Mutations in a minibinder against a Nonomuraea DUF1579 protein

A tryptophan flanked by tyrosines marked the site on the target, a DUF1579 domain-containing protein from Nonomuraea. It lay on a surface of strands bordered by loops containing proline and glycine. The binder was a helical protein of 76 residues. All structures were computed, and each change in binding described here was a prediction rather than a measurement.

Target sequence: MSNDPALQALARLVGTWKITGGHEGTVTYRWMNDHFLQQDVRLGDTFGIEIIGRERKLMAEPGADITSRYYGDDGSTLGYTYEILGDTLTIWAGERGSPAYYQGTFSADDTTLNGAWVYPGGGGYISNAERVS

Starting binder sequence: QEPLDYEKSLVIVAEYLTNEQTQEAIRLARNGDYDAYNRLIDEEAKNADDPERVKRFLRYGIKVLIADEDGKIRLH

In the starting model, the binder's first helix lay against target Leu78, Ala93, Pro99 and Pro120, and its second hydrogen-bonded to the backbone of Gly121 and Gly122. The fourth helix met target Tyr119, while the C-terminal loop reached the tryptophan, Trp117. Each candidate was made from, and compared with, the parent sequence, meaning the best design up to that point.

The first candidate, N19T, changed a second-helix asparagine that hydrogen-bonded to the backbone of target Gly121 and Gly122. Predicted affinity was about the same, and the parent sequence stayed. Threonine rested against Gly121 without those bonds, suggesting that they contributed little.

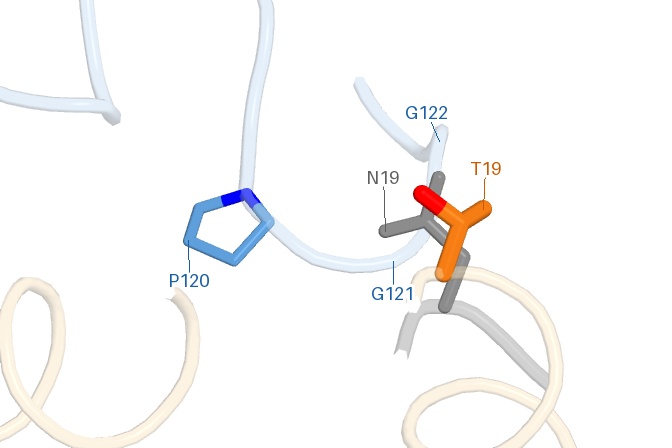
N19T, with the old side chain in gray, the new one in orange, and target Pro120, Gly121 and Gly122 in blue. Each close-up shows one of several predicted models, with close polar atoms joined by dashes; the text counts only contacts that most of the models share.

V11L enlarged a first-helix valine that touched target Pro99. The candidate underperformed in silico and was set aside. It could not be placed reliably on the target, so its contacts offered no explanation.

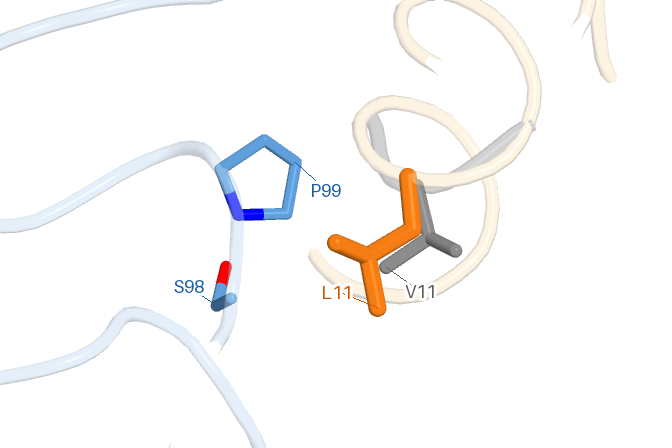
V11L laid onto the earlier design's pose, beside target Ser98 and Pro99.

Y6K replaced the first-helix tyrosine lying against target Leu78 and Ala93. Predicted affinity decreased sharply. No dependable bound arrangement emerged, but a charged amine would plausibly be a poor partner for that nonpolar patch.

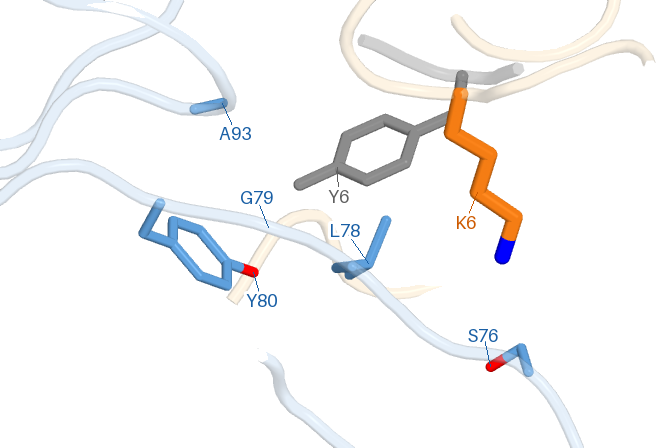
Y6K near target Leu78, Gly79, Tyr80 and Ala93.

In the fourth helix, D68L replaced an aspartate that both touched and hydrogen-bonded to target Tyr119. The predicted effect was large and positive, and this became the parent sequence. Leucine kept the ring contact, probably sparing the cost of partly burying a charge. Nearby, binder Leu65 gained contact with target Pro120, and binder Leu75 shifted from target Tyr80 and Tyr119 to Trp117.

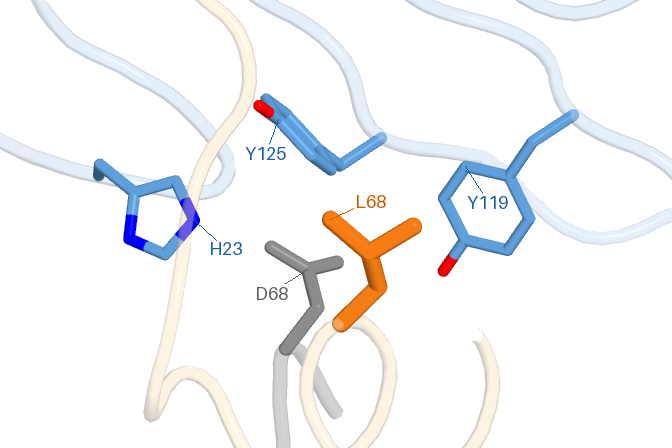
D68L with target His23, Tyr119 and Tyr125.

E7Q/L65A/L75I altered a glutamate bonded to the backbone of target Gly79, a fourth-helix leucine against Tyr119 and Pro120, and a loop leucine against Trp117. By the model, this candidate was far less likely to bind. Binder Gln7 kept the hydrogen bond, Ala65 had no steady contact, and Ile75 touched target Trp117 and Tyr119 with its backbone bonding redirected to Tyr80. Lost packing at position 65 may have mattered, although no mutation was isolated.

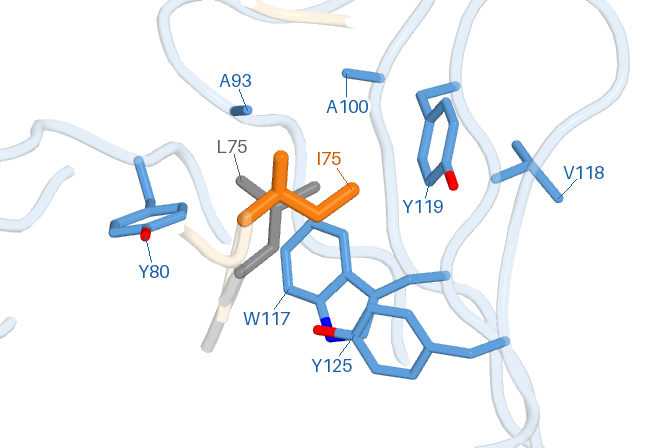
L75I among target Tyr80, Trp117, Tyr119 and Tyr125.

L68K put lysine in place of the leucine against target Tyr119. Predicted affinity decreased, so leucine stayed. Lysine still reached the ring, which suggested that charge of either sign suited this spot less than a nonpolar group.

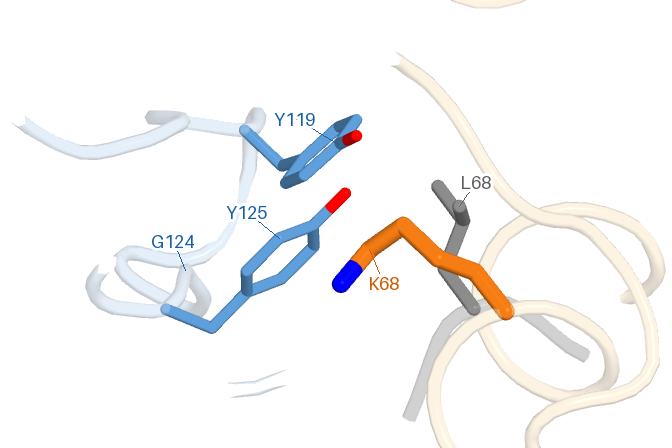
L68K beside target Tyr119, Gly124 and Tyr125.

L75Y changed the loop leucine that leaned on target Trp117 and hydrogen-bonded through its backbone to Trp117 and Tyr125. The predicted effect was negative. Tyrosine reached further, to target Ala93 and Ala100, but lost the bond to Trp117. Its hydroxyl may have been poorly accommodated among those nonpolar neighbours.

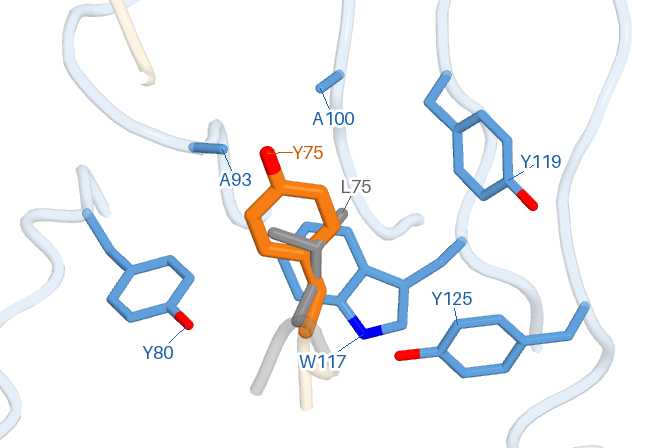
L75Y with target Ala93, Ala100, Trp117 and Tyr125.

E7R reversed the charge of the first-helix glutamate that touched target Ala93 and Gly94 and bonded to the Gly79 backbone. It underperformed by a wide margin in silico. Arginine retained only the Gly94 contact, and its long, positively charged side chain probably fitted badly so close to the target backbone.

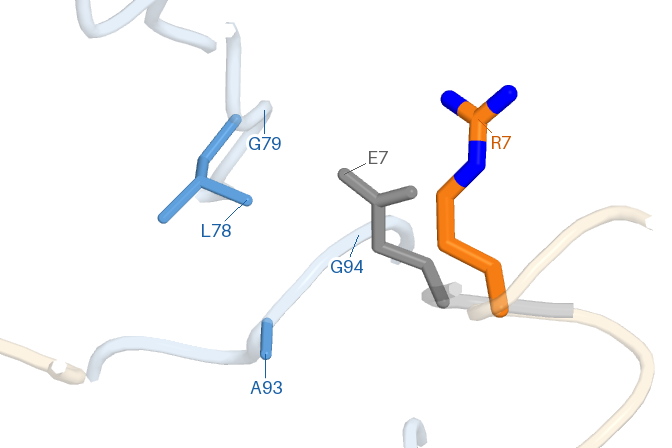
E7R near target Leu78, Gly79, Ala93 and Gly94.

Y6W enlarged the aromatic residue resting on target Leu78. The candidate was about as likely to bind, by the model, and was not kept. Tryptophan touched target Ala93 as well, but the extra ring surface apparently added little.

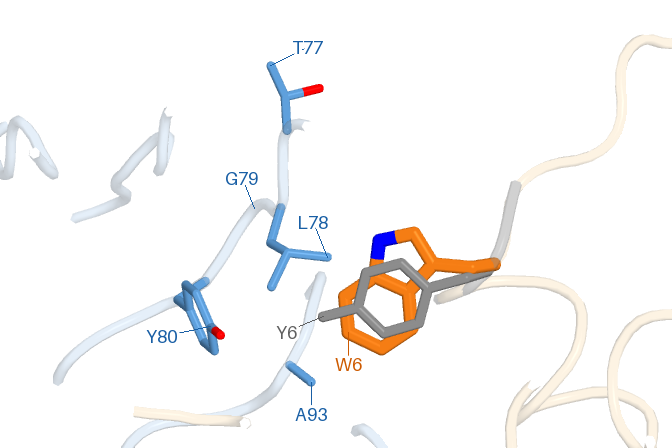
Y6W beside target Leu78, Tyr80 and Ala93.

G71N added a side chain to a loop glycine that only grazed target His23. The predicted effect was neutral, and glycine stayed. Asparagine settled against the histidine, a contact perhaps too peripheral to matter.

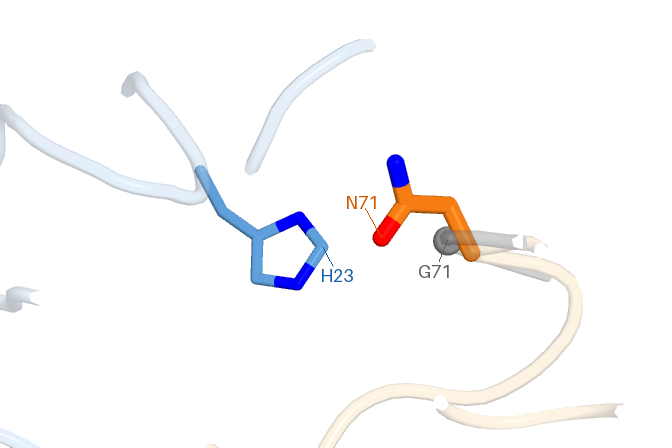
G71N next to target His23.

L65Y/R74L/L75D changed the leucine on target Tyr119 and Pro120, a loop arginine hydrogen-bonded to His23 and Thr46, and the leucine on Trp117. Predicted affinity decreased greatly. Binder Tyr65 added a bond to the target Gly121 backbone, Leu74 touched target His23 and Leu43, and Asp75 hydrogen-bonded to target Tyr80 and Tyr119. Burying a carboxylate among aromatic rings may have cost more than those bonds returned, though the other mutations could have contributed.

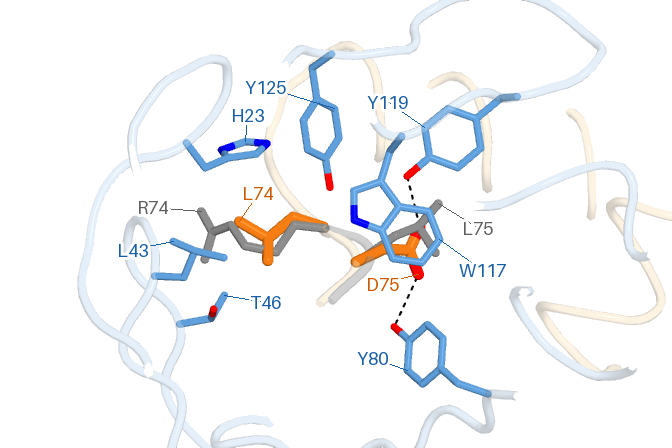
L75D and R74L with target His23, Leu43, Thr46, Tyr80, Trp117 and Tyr119.

Y6I exchanged the ring on target Leu78 for a branched aliphatic side chain. It outperformed the parent sequence in silico and took its place. Isoleucine kept the Leu78 contact and binder Glu7 joined it there, while binder Val11 left target Pro99. The patch seemed to need nonpolar surface more than an aromatic ring as such.

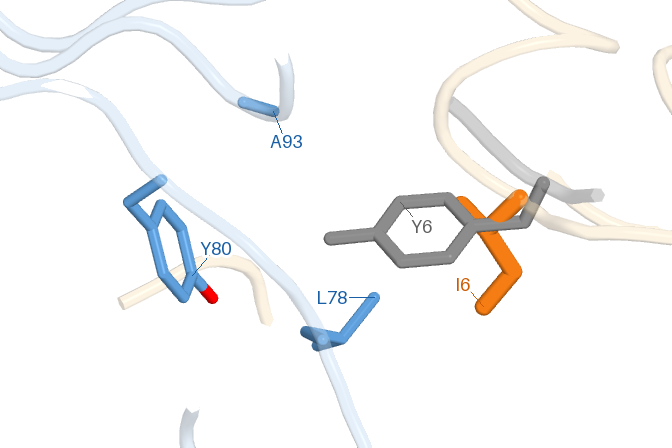
Y6I near target Leu78, Tyr80 and Ala93.

I6Y/E7A/R74I restored tyrosine at the target Leu78 contact, trimmed the glutamate bonded to Gly79, and replaced the arginine bonded to His23, Thr46 and the Leu43 backbone. Predicted affinity increased, and all three were carried forward alongside D68L. Binder Tyr6 now supplied the bond to target Gly79, Ala7 scarcely met the target, and Ile74 lay against target His23, Leu43 and Thr46. Either the handover of that bond or the nonpolar packing in the loop could have helped, but their shares could not be separated.

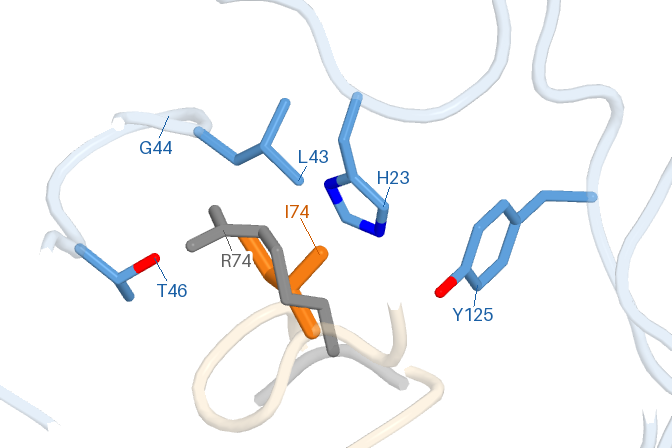
R74I beside target His23, Leu43 and Thr46.

V11K/Y16N/L75F changed the valine on target Pro99, a first-helix tyrosine with no stable target contact, and the leucine on target Tyr80 and Trp117. The candidate performed much like the parent sequence in silico and was not adopted. Lysine still met Pro99, asparagine stayed out of contact, and phenylalanine added target Ala93 and Tyr119. A nonpolar ring therefore seemed tolerable at position 75, unless opposing effects cancelled.

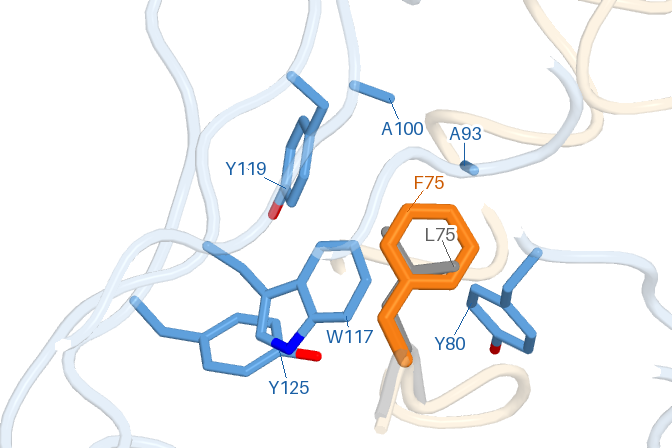
L75F among target Tyr80, Ala93, Trp117 and Tyr119.

L68F placed a ring where leucine met target Tyr119. Predicted affinity hardly moved, and leucine remained. Phenylalanine made the same contact, consistent with either hydrophobic side chain covering the tyrosine adequately.

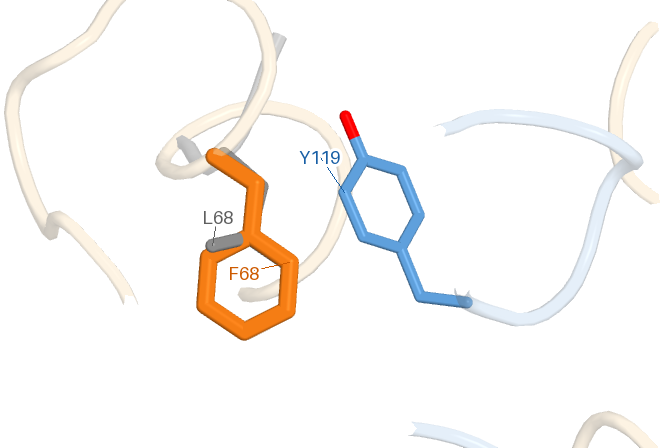
L68F next to target Tyr119.

Y6R/A14V/L68W altered the tyrosine on target Leu78 and Ala93, a first-helix alanine against Pro99 and Pro120, and the leucine on Tyr119. The predicted effect was strongly negative. Arginine lost Ala93 and bonded to the target backbone at Thr77 instead of Gly79, valine kept both prolines, and tryptophan touched target Ala100 and Tyr119. The charge at position 6 recalled Y6K, but crowding from the other two mutations was also possible.

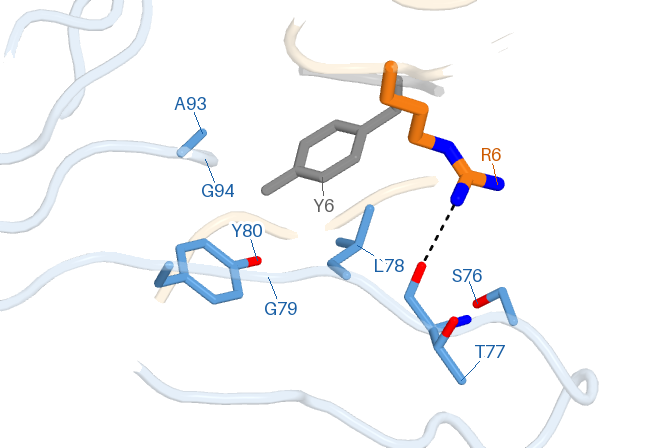
Y6R with target Thr77, Leu78, Gly79 and Ala93.

I74V shortened the loop isoleucine touching target His23, Leu43 and Thr46. By the model, binding was about equally likely, and isoleucine was retained. Valine kept the first two contacts, so the reach to Thr46 appeared dispensable.

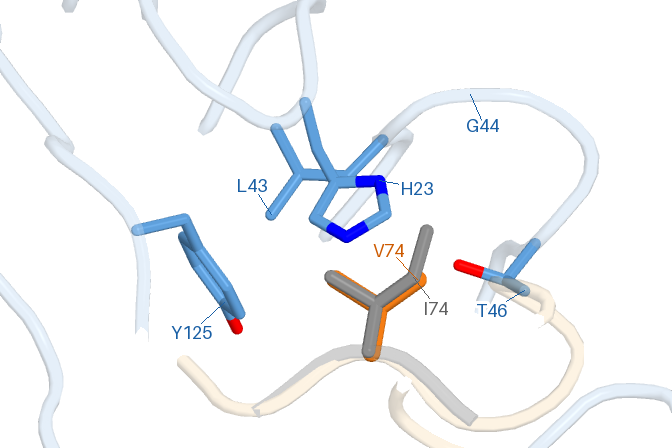
I74V near target His23, Leu43 and Thr46.

L10Y/V13M/H76F changed two first-helix residues on target Pro120, together with the terminal histidine, which sat against target Val41, Leu43 and Tyr70 and hydrogen-bonded to Glu50. The candidate underperformed heavily in silico. Tyrosine spread onto target Ala93, Pro99 and Ala100, methionine kept Pro120, and phenylalanine stayed in the histidine's pocket without the Glu50 bond. Binder Val11 and Ala14 each lost a proline contact. Leaving Glu50 without that partner, displacing the helix, or both could have explained the result.

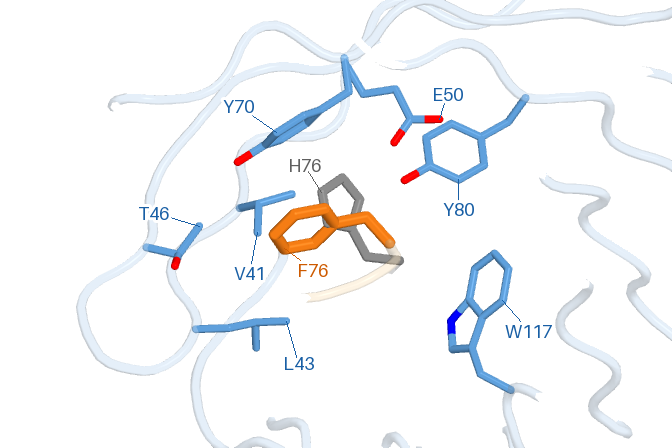
H76F among target Val41, Leu43, Thr46, Glu50 and Tyr70.

V11E introduced an acid at the valine touching target Pro99. Predicted affinity was essentially unchanged, and the parent sequence stood. Glutamate kept the proline contact, and binder Ala7 settled against target Ala93. Position 11 was probably exposed enough to leave a charge in water, though this left the V11L result unexplained.

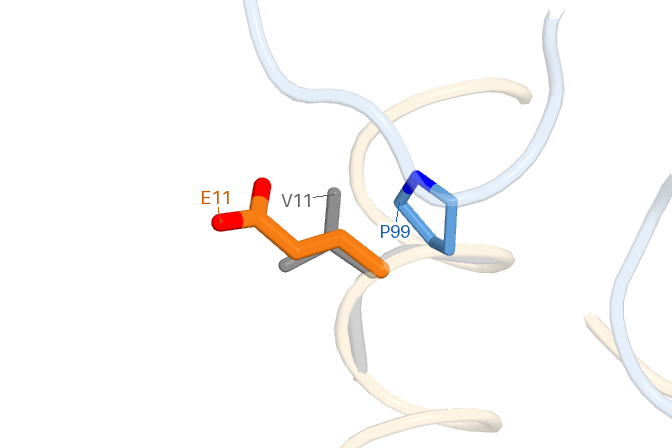
V11E beside target Pro99.

The best design overall was the candidate produced by I6Y/E7A/R74I, which differed from the start by E7A/D68L/R74I. By the model it was far more likely to bind than the starting binder, and its interface was predicted with confidence.

Final binder sequence: QEPLDYAKSLVIVAEYLTNEQTQEAIRLARNGDYDAYNRLIDEEAKNADDPERVKRFLRYGIKVLIALEDGKIILH

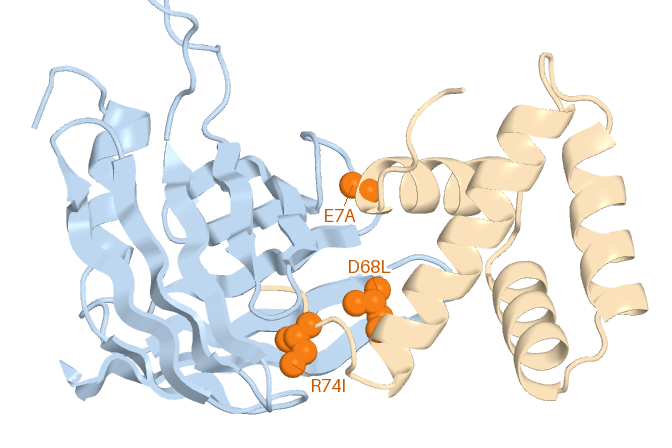
The whole final complex, with the target in pale blue, the binder in pale orange, and the side chains that differ from the start as orange spheres.

Taken together, the predictions favored nonpolar side chains over the target's aromatic and aliphatic patches. The clearest case was binder position 68, where leucine or phenylalanine suited target Tyr119. Position 6 needed a hydrophobic group against target Leu78: isoleucine did better than tyrosine alongside binder Glu7, while tyrosine served in the best design alongside Ala7. In the terminal loop, the favored arrangement was isoleucine or valine at 74, leucine or perhaps phenylalanine at 75 against target Trp117, and histidine at 76 bonded to target Glu50. Binder Leu10, Val13, Ala14 and Leu65 covered target Pro120, although these and His76 were only ever changed in combination.

The predictions argued against charge at 68, lysine at 6, arginine at 7, leucine at 11 and tyrosine at 75, and less certainly against arginine at 6 or aspartate at 75. Extra contacts or hydrogen bonds alone did not reliably raise predicted affinity. What the models favored was nonpolar packing of moderate size, with charged side chains kept off the hydrophobic patches.